Researcher: An asparagine in a target loop accepts or donates hydrogen bonds right where this nanobody's CDR2 lands. The target is bS6, a protein of the bacterial small ribosomal subunit.

Its sequence is: MRPYEILVIVDPKPTDEEVTALLTQLGEQAKSLGLEVDKVDNWGKRRLAYDIRKQREGTYAVFEAKAEPSMVKELERQLRLNENVLRFLSTRVPVRSKKARSRKLPEPPDGDTKVLEEVV

The starting nanobody is: QVQLVETGGGLVQPGGSLRLSCTASGFTLRRFGMNWVRQAPGKGLEWLSRIGAFVGRIKYADSVKGRFTISRDNAKNTLYLQMNSLQPDDTAVYFCARENYLGDAGGPIFDSWGQGTQVTVSS

A model of the two together, with the target as the first chain:
Amino acid sequence: MRPYEILVIVDPKPTDEEVTALLTQLGEQAKSLGLEVDKVDNWGKRRLAYDIRKQREGTYAVFEAKAEPSMVKELERQLRLNENVLRFLSTRVPVRSKKARSRKLPEPPDGDTKVLEEVV
Amino acid sequence: QVQLVETGGGLVQPGGSLRLSCTASGFTLRRFGMNWVRQAPGKGLEWLSRIGAFVGRIKYADSVKGRFTISRDNAKNTLYLQMNSLQPDDTAVYFCARENYLGDAGGPIFDSWGQGTQVTVSS
């Protein structure tokens, strides 16, 4: 089991309360796959550098979890199928410092949003 | 307790229309993928339509595309199926079904079903 930080960008259409419910459901989904979810940080709605599925903003949330790589792979497969998820990025965190490399979260490129839409 | 109740079935002539309703209790309908499924006499289940959780992306089976319309009213916690241009082979029991959002490997698992409503298309 290794520490991971999993960034999820959520579609802006749901209300803030509904985004909270969605993030709770995603956390339960991760736990059902075997991930040990330690924390879910909702960073709130952020303006995107590029439109994703014609959206100009999205809610950024970071899941801090311990997992085996196969659990993260399966979660990513399910996130690709989730129409409410615009983008995700999983980063394996070094055991000594889980913050140093995750602070530089990349802006999503336009091409990658199409992959998230087409998996369903 | 989770419950789904279908209403709106009945006898209709070929070319007619019906609107089915599925009222949910014990959960918030918008938070789940919701589906319409039917079973004709002596046949297996046939998937018809889906509306996704939250954003609500809609899909139809080819057999009903253009004739049937899925929708939901989140304030009434109710799912609808508007059925137009009905034909005798649309005769079936129609069910609404809730998707399980917990992890799976292969696709939606339905964890709750209604009792069904009979639709009979006959001249």

How do they meet?

Modeller: That asparagine is Asn84, numbering each chain sequentially rather than by an antibody scheme. CDR2 lies against it and the target's Glu83, and reaches the helix running through Glu18 and Gln25. CDR1 touches the same helix, while CDR3 meets its Glu28 and Ser32, plus Arg77 on another helix. All structures and binding changes here are computed, not measured, and reflect how a structure prediction model rates each variant's interface. Each mutant is compared with the parent, the best design so far.

Researcher: What does the binder's Gly106 to Tyr do in CDR3?

Modeller: It is expected to enhance affinity, and this mutant becomes the parent. Glycine only grazes the target's Arg77, whereas tyrosine rests against Ser32. The binder's Asp104 also gains a salt bridge to Arg77, though it nears the like-charged Glu74. The benefit may come from both added surface and a resettled loop.

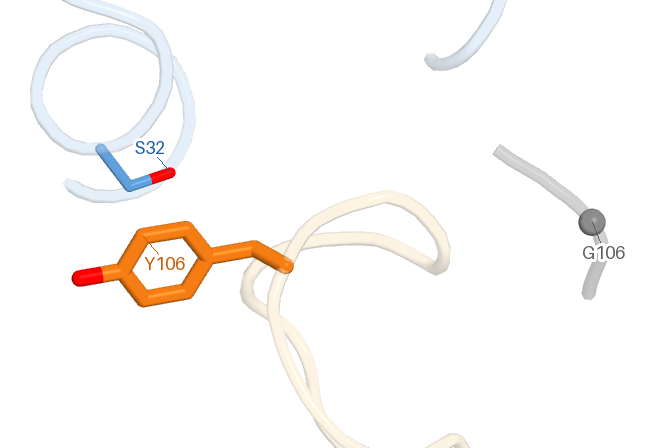
Gly106 to Tyr beside target Ser32, with the old binder laid onto the new pose, the old side chain gray, the new orange and the target blue. Throughout, dashed lines are the polar contacts of just the one model drawn; only those that persist from model to model count as bonds in the text.

Researcher: And Arg30 to Asn in CDR1?

Modeller: This substitution is also expected to enhance affinity, and it is carried forward. Arginine lies against the target's Glu18 and forms a salt bridge, which asparagine replaces with a hydrogen bond. A short, neutral polar group apparently serves Glu18 well without a charge pair.

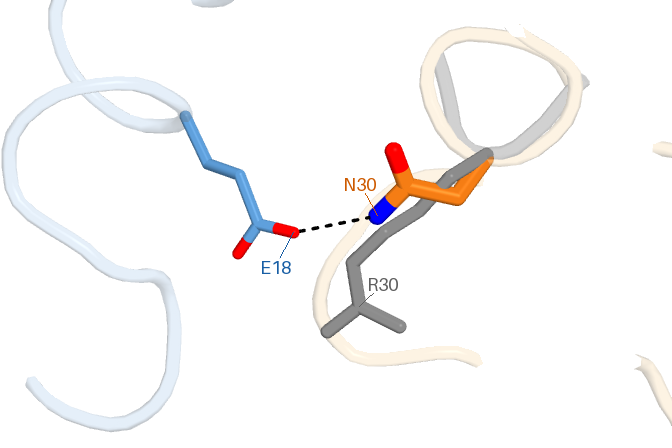
Arg30 to Asn beside target Glu18.

Researcher: What about Tyr101 to Arg in CDR3?

Modeller: That is expected to reduce affinity sharply, so Tyr101 stays. Tyrosine covers the target's Gln25 and Glu28 and hydrogen bonds to the latter. Arginine still touches Gln25 and makes a salt bridge to Glu28, but the binder's Phe54 loses target Pro14 and its Asp104 loses the bridge to Arg77. Complementary charge seems a poor replacement for a flat ring against this helix.

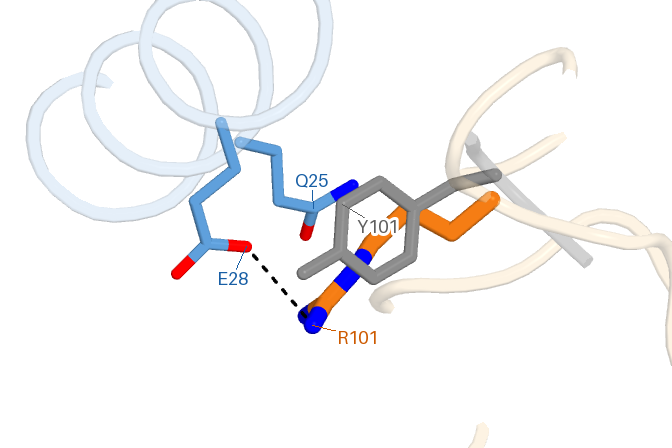
Tyr101 to Arg with target Gln25 and Glu28.

Researcher: How does Val55 to Leu fare in CDR2?

Modeller: Predicted affinity is about unchanged, and the parent keeps valine. Both side chains nestle among the target's Asp11, Pro14, Glu83 and Asn84. Leucine exchanges a backbone hydrogen bond to Lys13 for packing against it, while the binder's Phe54 loses Pro14. There appears to be room for a slightly longer aliphatic group, but no reward.

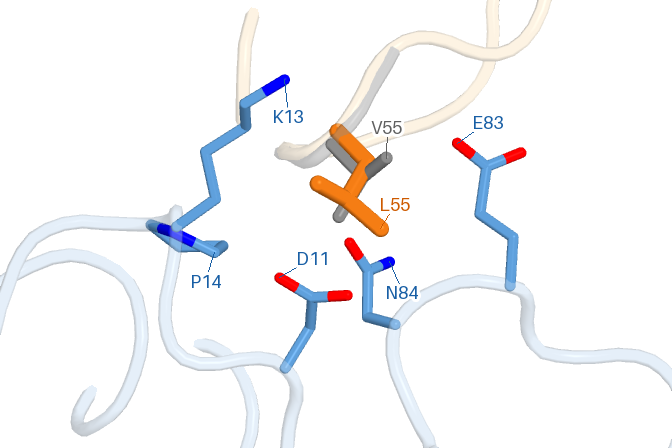
Val55 to Leu among target Asp11, Lys13, Pro14, Glu83 and Asn84.

Researcher: Next door, Phe54 to Ser?

Modeller: A large reduction in affinity is expected. Phenylalanine sits among the target's Pro14, Glu18, Ala21, Leu22, Gln25 and Asn84, spanning the helix and adjoining loops. With serine, the binder cannot be placed reliably, plausibly because a small hydroxyl side chain leaves that surface uncovered.

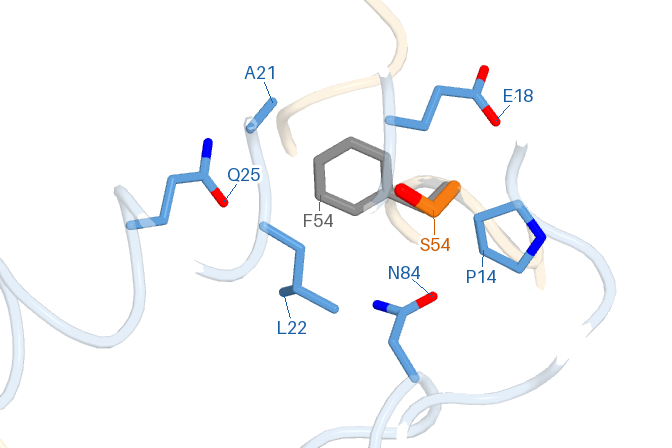
Phe54 to Ser laid onto the parent's pose, with target Pro14, Glu18, Ala21, Leu22, Gln25 and Asn84.

Researcher: What follows from Arg57 to Lys in CDR2?

Modeller: Affinity is expected to hold steady, and Arg57 remains. Either residue leans on the target's Glu83 and makes a backbone hydrogen bond with it, so this conservative exchange preserves the local arrangement.

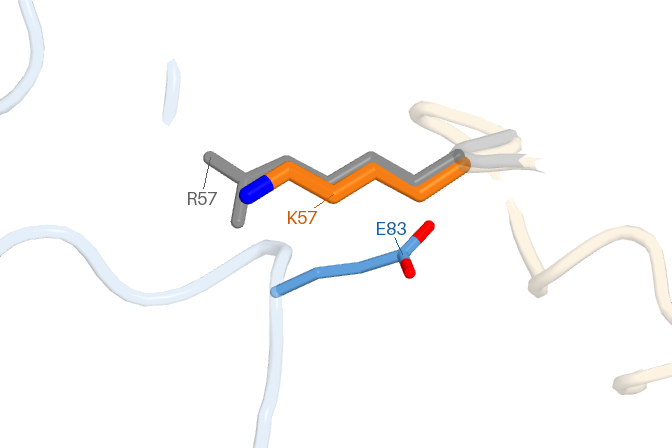
Arg57 to Lys beside target Glu83.

Researcher: And Asn30 to Lys together with Arg57 to Leu?

Modeller: The pair leaves predicted affinity much the same and is not adopted. Lys30 replaces the hydrogen bond to the target's Glu18 with packing and a salt bridge. Leu57 retains both the packing and the backbone bond at target Glu83, suggesting that position 57 needs no positive charge, although the two substitutions could offset each other.

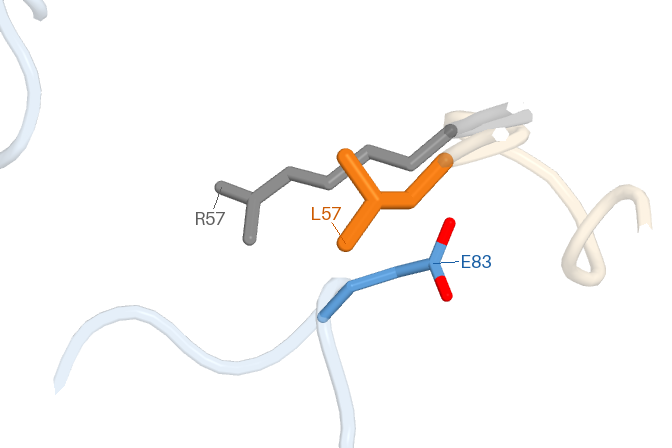
Arg57 to Leu beside target Glu83.

Researcher: What about Ala53 to Leu with Val55 to Phe, both in CDR2?

Modeller: Together they are expected to reduce affinity greatly. In the parent, both positions make backbone hydrogen bonds with the target's Asn84, but the mutant has no dependable pose. Extra bulk may hold CDR2 away from the target loops, though neither substitution can be blamed alone.

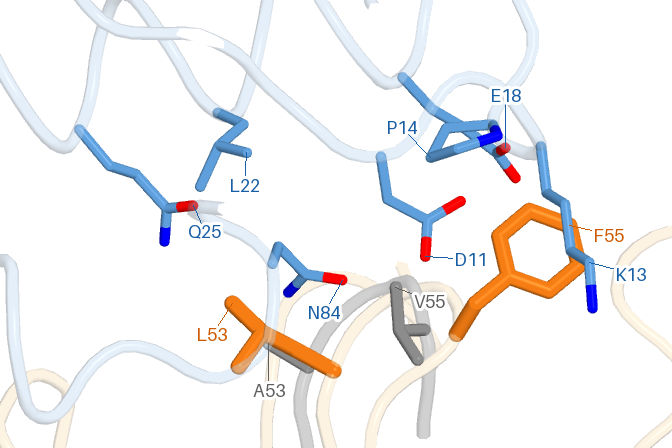
Ala53 to Leu and Val55 to Phe with target Asp11, Lys13, Pro14, Glu18, Leu22, Gln25 and Asn84.

Researcher: Gly56 to Tyr, in the same loop?

Modeller: Expected affinity falls steeply, so glycine stays. Gly56 makes a backbone hydrogen bond with the target's Glu83, and with tyrosine the complex becomes uncertain. Glycine allows close approach and unusual backbone angles, and this turn may depend on either.

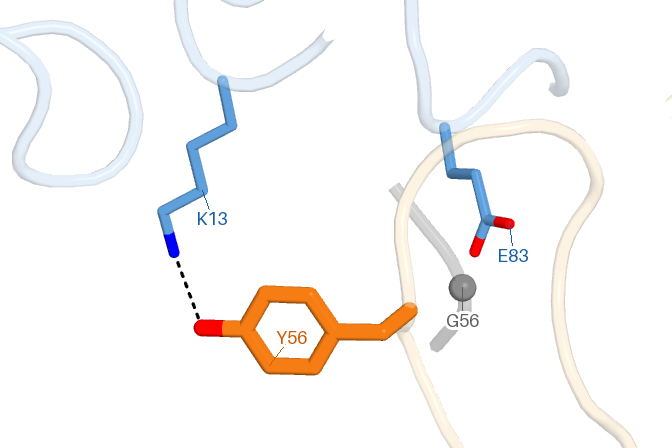
Gly56 to Tyr with target Lys13 and Glu83.

Researcher: How about Val55 to Ser?

Modeller: It is expected to reduce affinity substantially. Serine keeps the backbone bonds to the target's Lys13 and Asn84, still touches Pro14, and adds a hydrogen bond to Asn84. However, packing against Asp11, Glu83 and Asn84 disappears. The binder also loses Gly56's bond to Glu83 and Asp104's bridge to Arg77. Since leucine is tolerated, nonpolar filling seems to matter more here than an extra hydrogen bond.

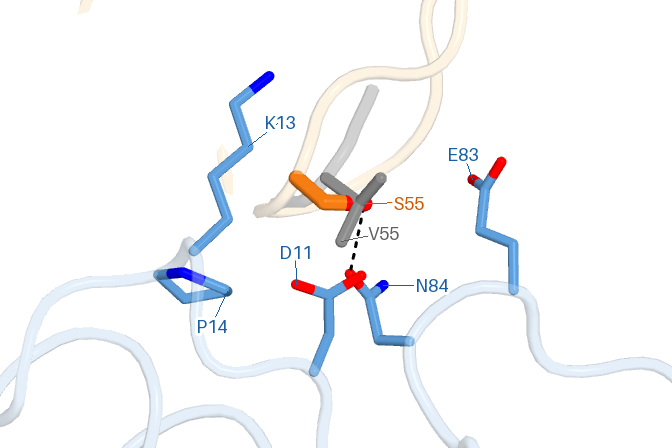
Val55 to Ser among target Asp11, Lys13, Pro14, Glu83 and Asn84.

Researcher: What do Asn30 to Asp and Gly56 to Ser do together?

Modeller: This mutant is expected to reduce affinity and is set aside. Asp30 puts a negative charge near the target's Glu18, where asparagine makes a hydrogen bond. Ser56 has no stable contact, and the backbone bonds linking binder positions 56 and 57 to target Glu83 both vanish. Repulsion, a disturbed turn or both could be responsible.

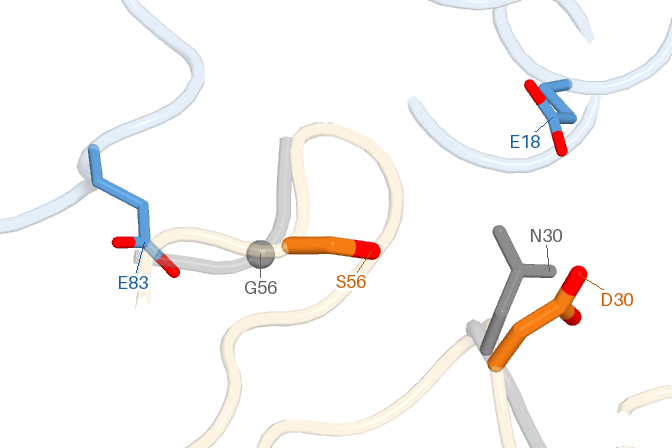
Asn30 to Asp and Gly56 to Ser with target Glu18 and Glu83.

Researcher: In CDR3, Tyr106 to Gly with Gly107 to Tyr?

Modeller: Little change in affinity is expected, so the parent stands. Position 106 gives up the target's Ser32 and Leu33 and merely brushes Leu81, while Tyr107 finds no lasting partner. Meanwhile the binder's Leu102 and Ala105 gain packing against target Gln29 and Leu81 respectively, which may compensate.

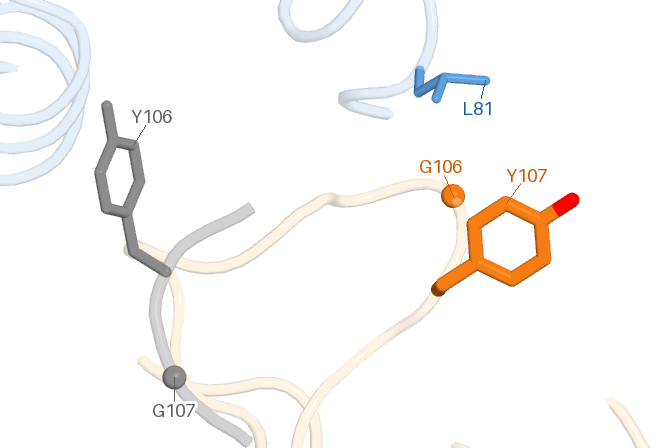
Tyr106 to Gly and Gly107 to Tyr with target Leu81, the old binder laid onto the new pose.

Researcher: Back in CDR2, Ala53 to Thr?

Modeller: That is expected to reduce affinity markedly. Threonine retains alanine's backbone bond to the target's Asn84 and adds hydrogen bonds to Glu83 and Asn84, but the neighbouring binder residue Phe54 loses target Gln25. A branched side chain may nudge the ring out of place, though the contacts only partly explain so large a drop.

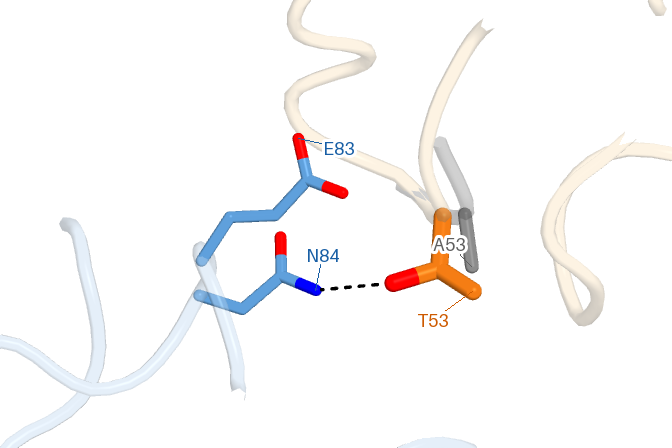
Ala53 to Thr with target Glu83 and Asn84.

Researcher: What happens with Leu102 to His in CDR3?

Modeller: The prediction is a strong reduction in affinity. Leucine lies against the target's Glu28, whereas histidine holds no consistent contact. The binder's Tyr101 also comes off target Gln25, and Asp104 loses its bridge to Arg77, although Ala105 gains a backbone bond there. Leucine's nonpolar shape probably helps seat this stretch of CDR3.

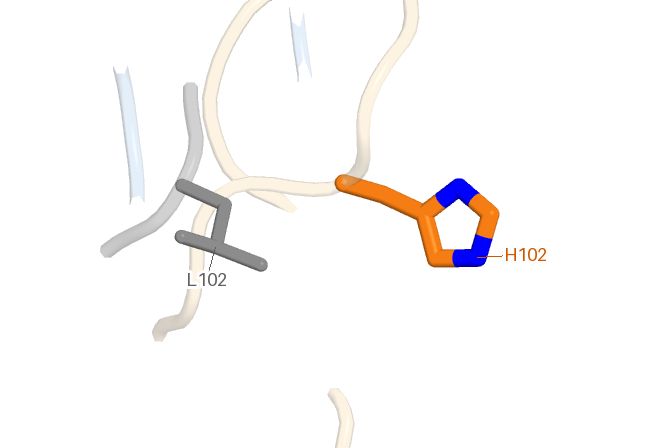
Leu102 to His, with the old binder laid onto the new pose.

Researcher: And Phe54 to Ile in CDR2?

Modeller: Isoleucine is expected to reduce affinity severely. The ring's contacts from target Pro14 across Leu22 to Asn84 give way to a complex with no trustworthy placement. Hydrophobicity alone seems insufficient, as a shorter, branched group cannot offer the same broad face.

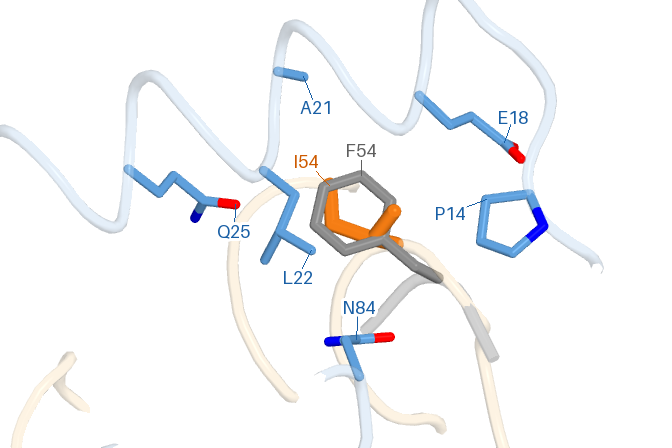
Phe54 to Ile with target Pro14, Glu18, Ala21, Leu22, Gln25 and Asn84.

Researcher: What about Gly52 to His in CDR2 with Tyr101 to His in CDR3?

Modeller: A large loss of affinity is expected. In the parent, Gly52 just reaches the target's Glu83 and Tyr101 covers Gln25 and Glu28, while the mutant's position is too uncertain to read. Crowding at 52 and a smaller ring at 101 are both plausible causes, and this pair cannot separate them.

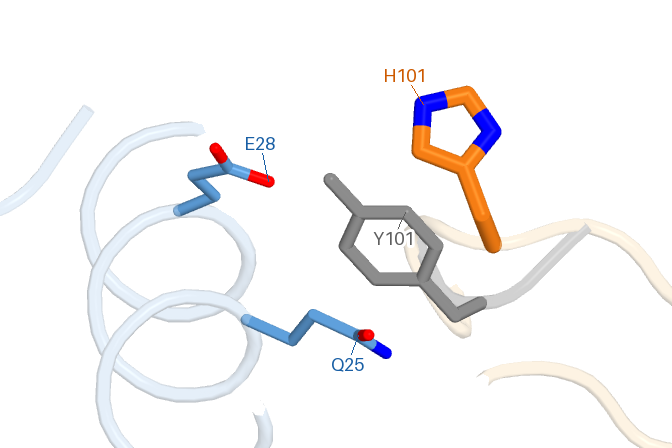
Tyr101 to His with target Gln25 and Glu28.

Researcher: Gly103 to Ser with Gly107 to Tyr, both in CDR3?

Modeller: These are expected to enhance affinity, and both enter the parent. Position 103 only skims the target's Gln78 before and after, and 107 has no persistent contact either way. The gains lie nearby: binder Leu102 meets target Gln29, and binder Ala105 rests on Leu81 and makes a backbone bond with Gln78. Replacing flexible glycines may favor a better-fitting loop shape, but neither substitution earns the credit alone.

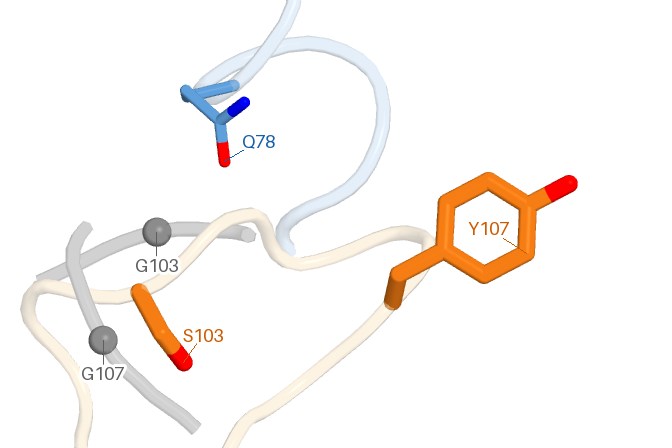
Gly103 to Ser and Gly107 to Tyr with target Gln78.

Researcher: And Phe54 to Arg in CDR2?

Modeller: It is expected to reduce affinity drastically, so Phe54 stays. No reliable pose emerges. Arginine is long, but it would bring a charge to where the ring covers the target's nonpolar Pro14, Ala21 and Leu22. Alongside serine and isoleucine, this suggests a need for a large, uncharged aromatic group.

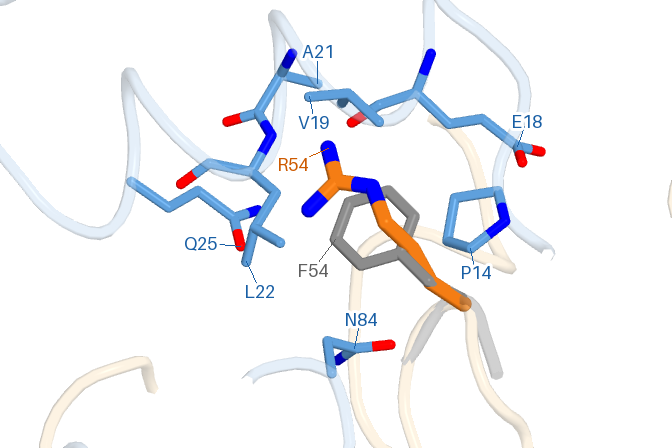
Phe54 to Arg laid onto the parent's pose, with target Pro14, Glu18, Val19, Ala21, Leu22, Gln25 and Asn84.

Researcher: Which design ranks highest overall?

Modeller: The one carrying Arg30 to Asn, Gly103 to Ser, Gly106 to Tyr and Gly107 to Tyr. Together they are expected to enhance affinity greatly over the start, and the interface is predicted with confidence.

Its sequence is: QVQLVETGGGLVQPGGSLRLSCTASGFTLNRFGMNWVRQAPGKGLEWLSRIGAFVGRIKYADSVKGRFTISRDNAKNTLYLQMNSLQPDDTAVYFCARENYLSDAYYPIFDSWGQGTQVTVSS

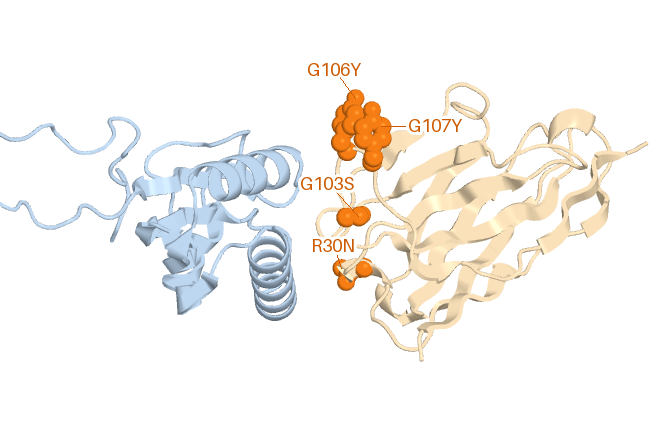
The whole final complex, with the target pale blue, the binder pale orange and side chains that differ from the start as orange spheres.

Researcher: So what does this target want from a binder?

Modeller: The predictions favor a close-fitting CDR2, with aromatic Phe54 between the target's helix and loops, aliphatic valine or leucine at 55, and small Ala53 and Gly56 allowing backbone bonds to target Asn84 and Glu83. Binder position 57 is more forgiving. In CDR1, neutral Asn30 suits the target's Glu18.

In CDR3, they favor Tyr101 and Leu102 against the helix around target Glu28, with Asp104 and Ala105 reaching target Arg77, Gln78 and Leu81. Ser103, Tyr106 and Tyr107 may act mainly through loop shape, since none is a prominent contact in the final interface.

They disfavor enlarging binder positions 53 or 56, putting a small polar group at 55, and replacing Phe54, Tyr101 or Leu102. An acid at 30 is also suspect, though it appears only in a pair. Extra salt bridges or hydrogen bonds do not rescue predicted affinity when that central packing is lost.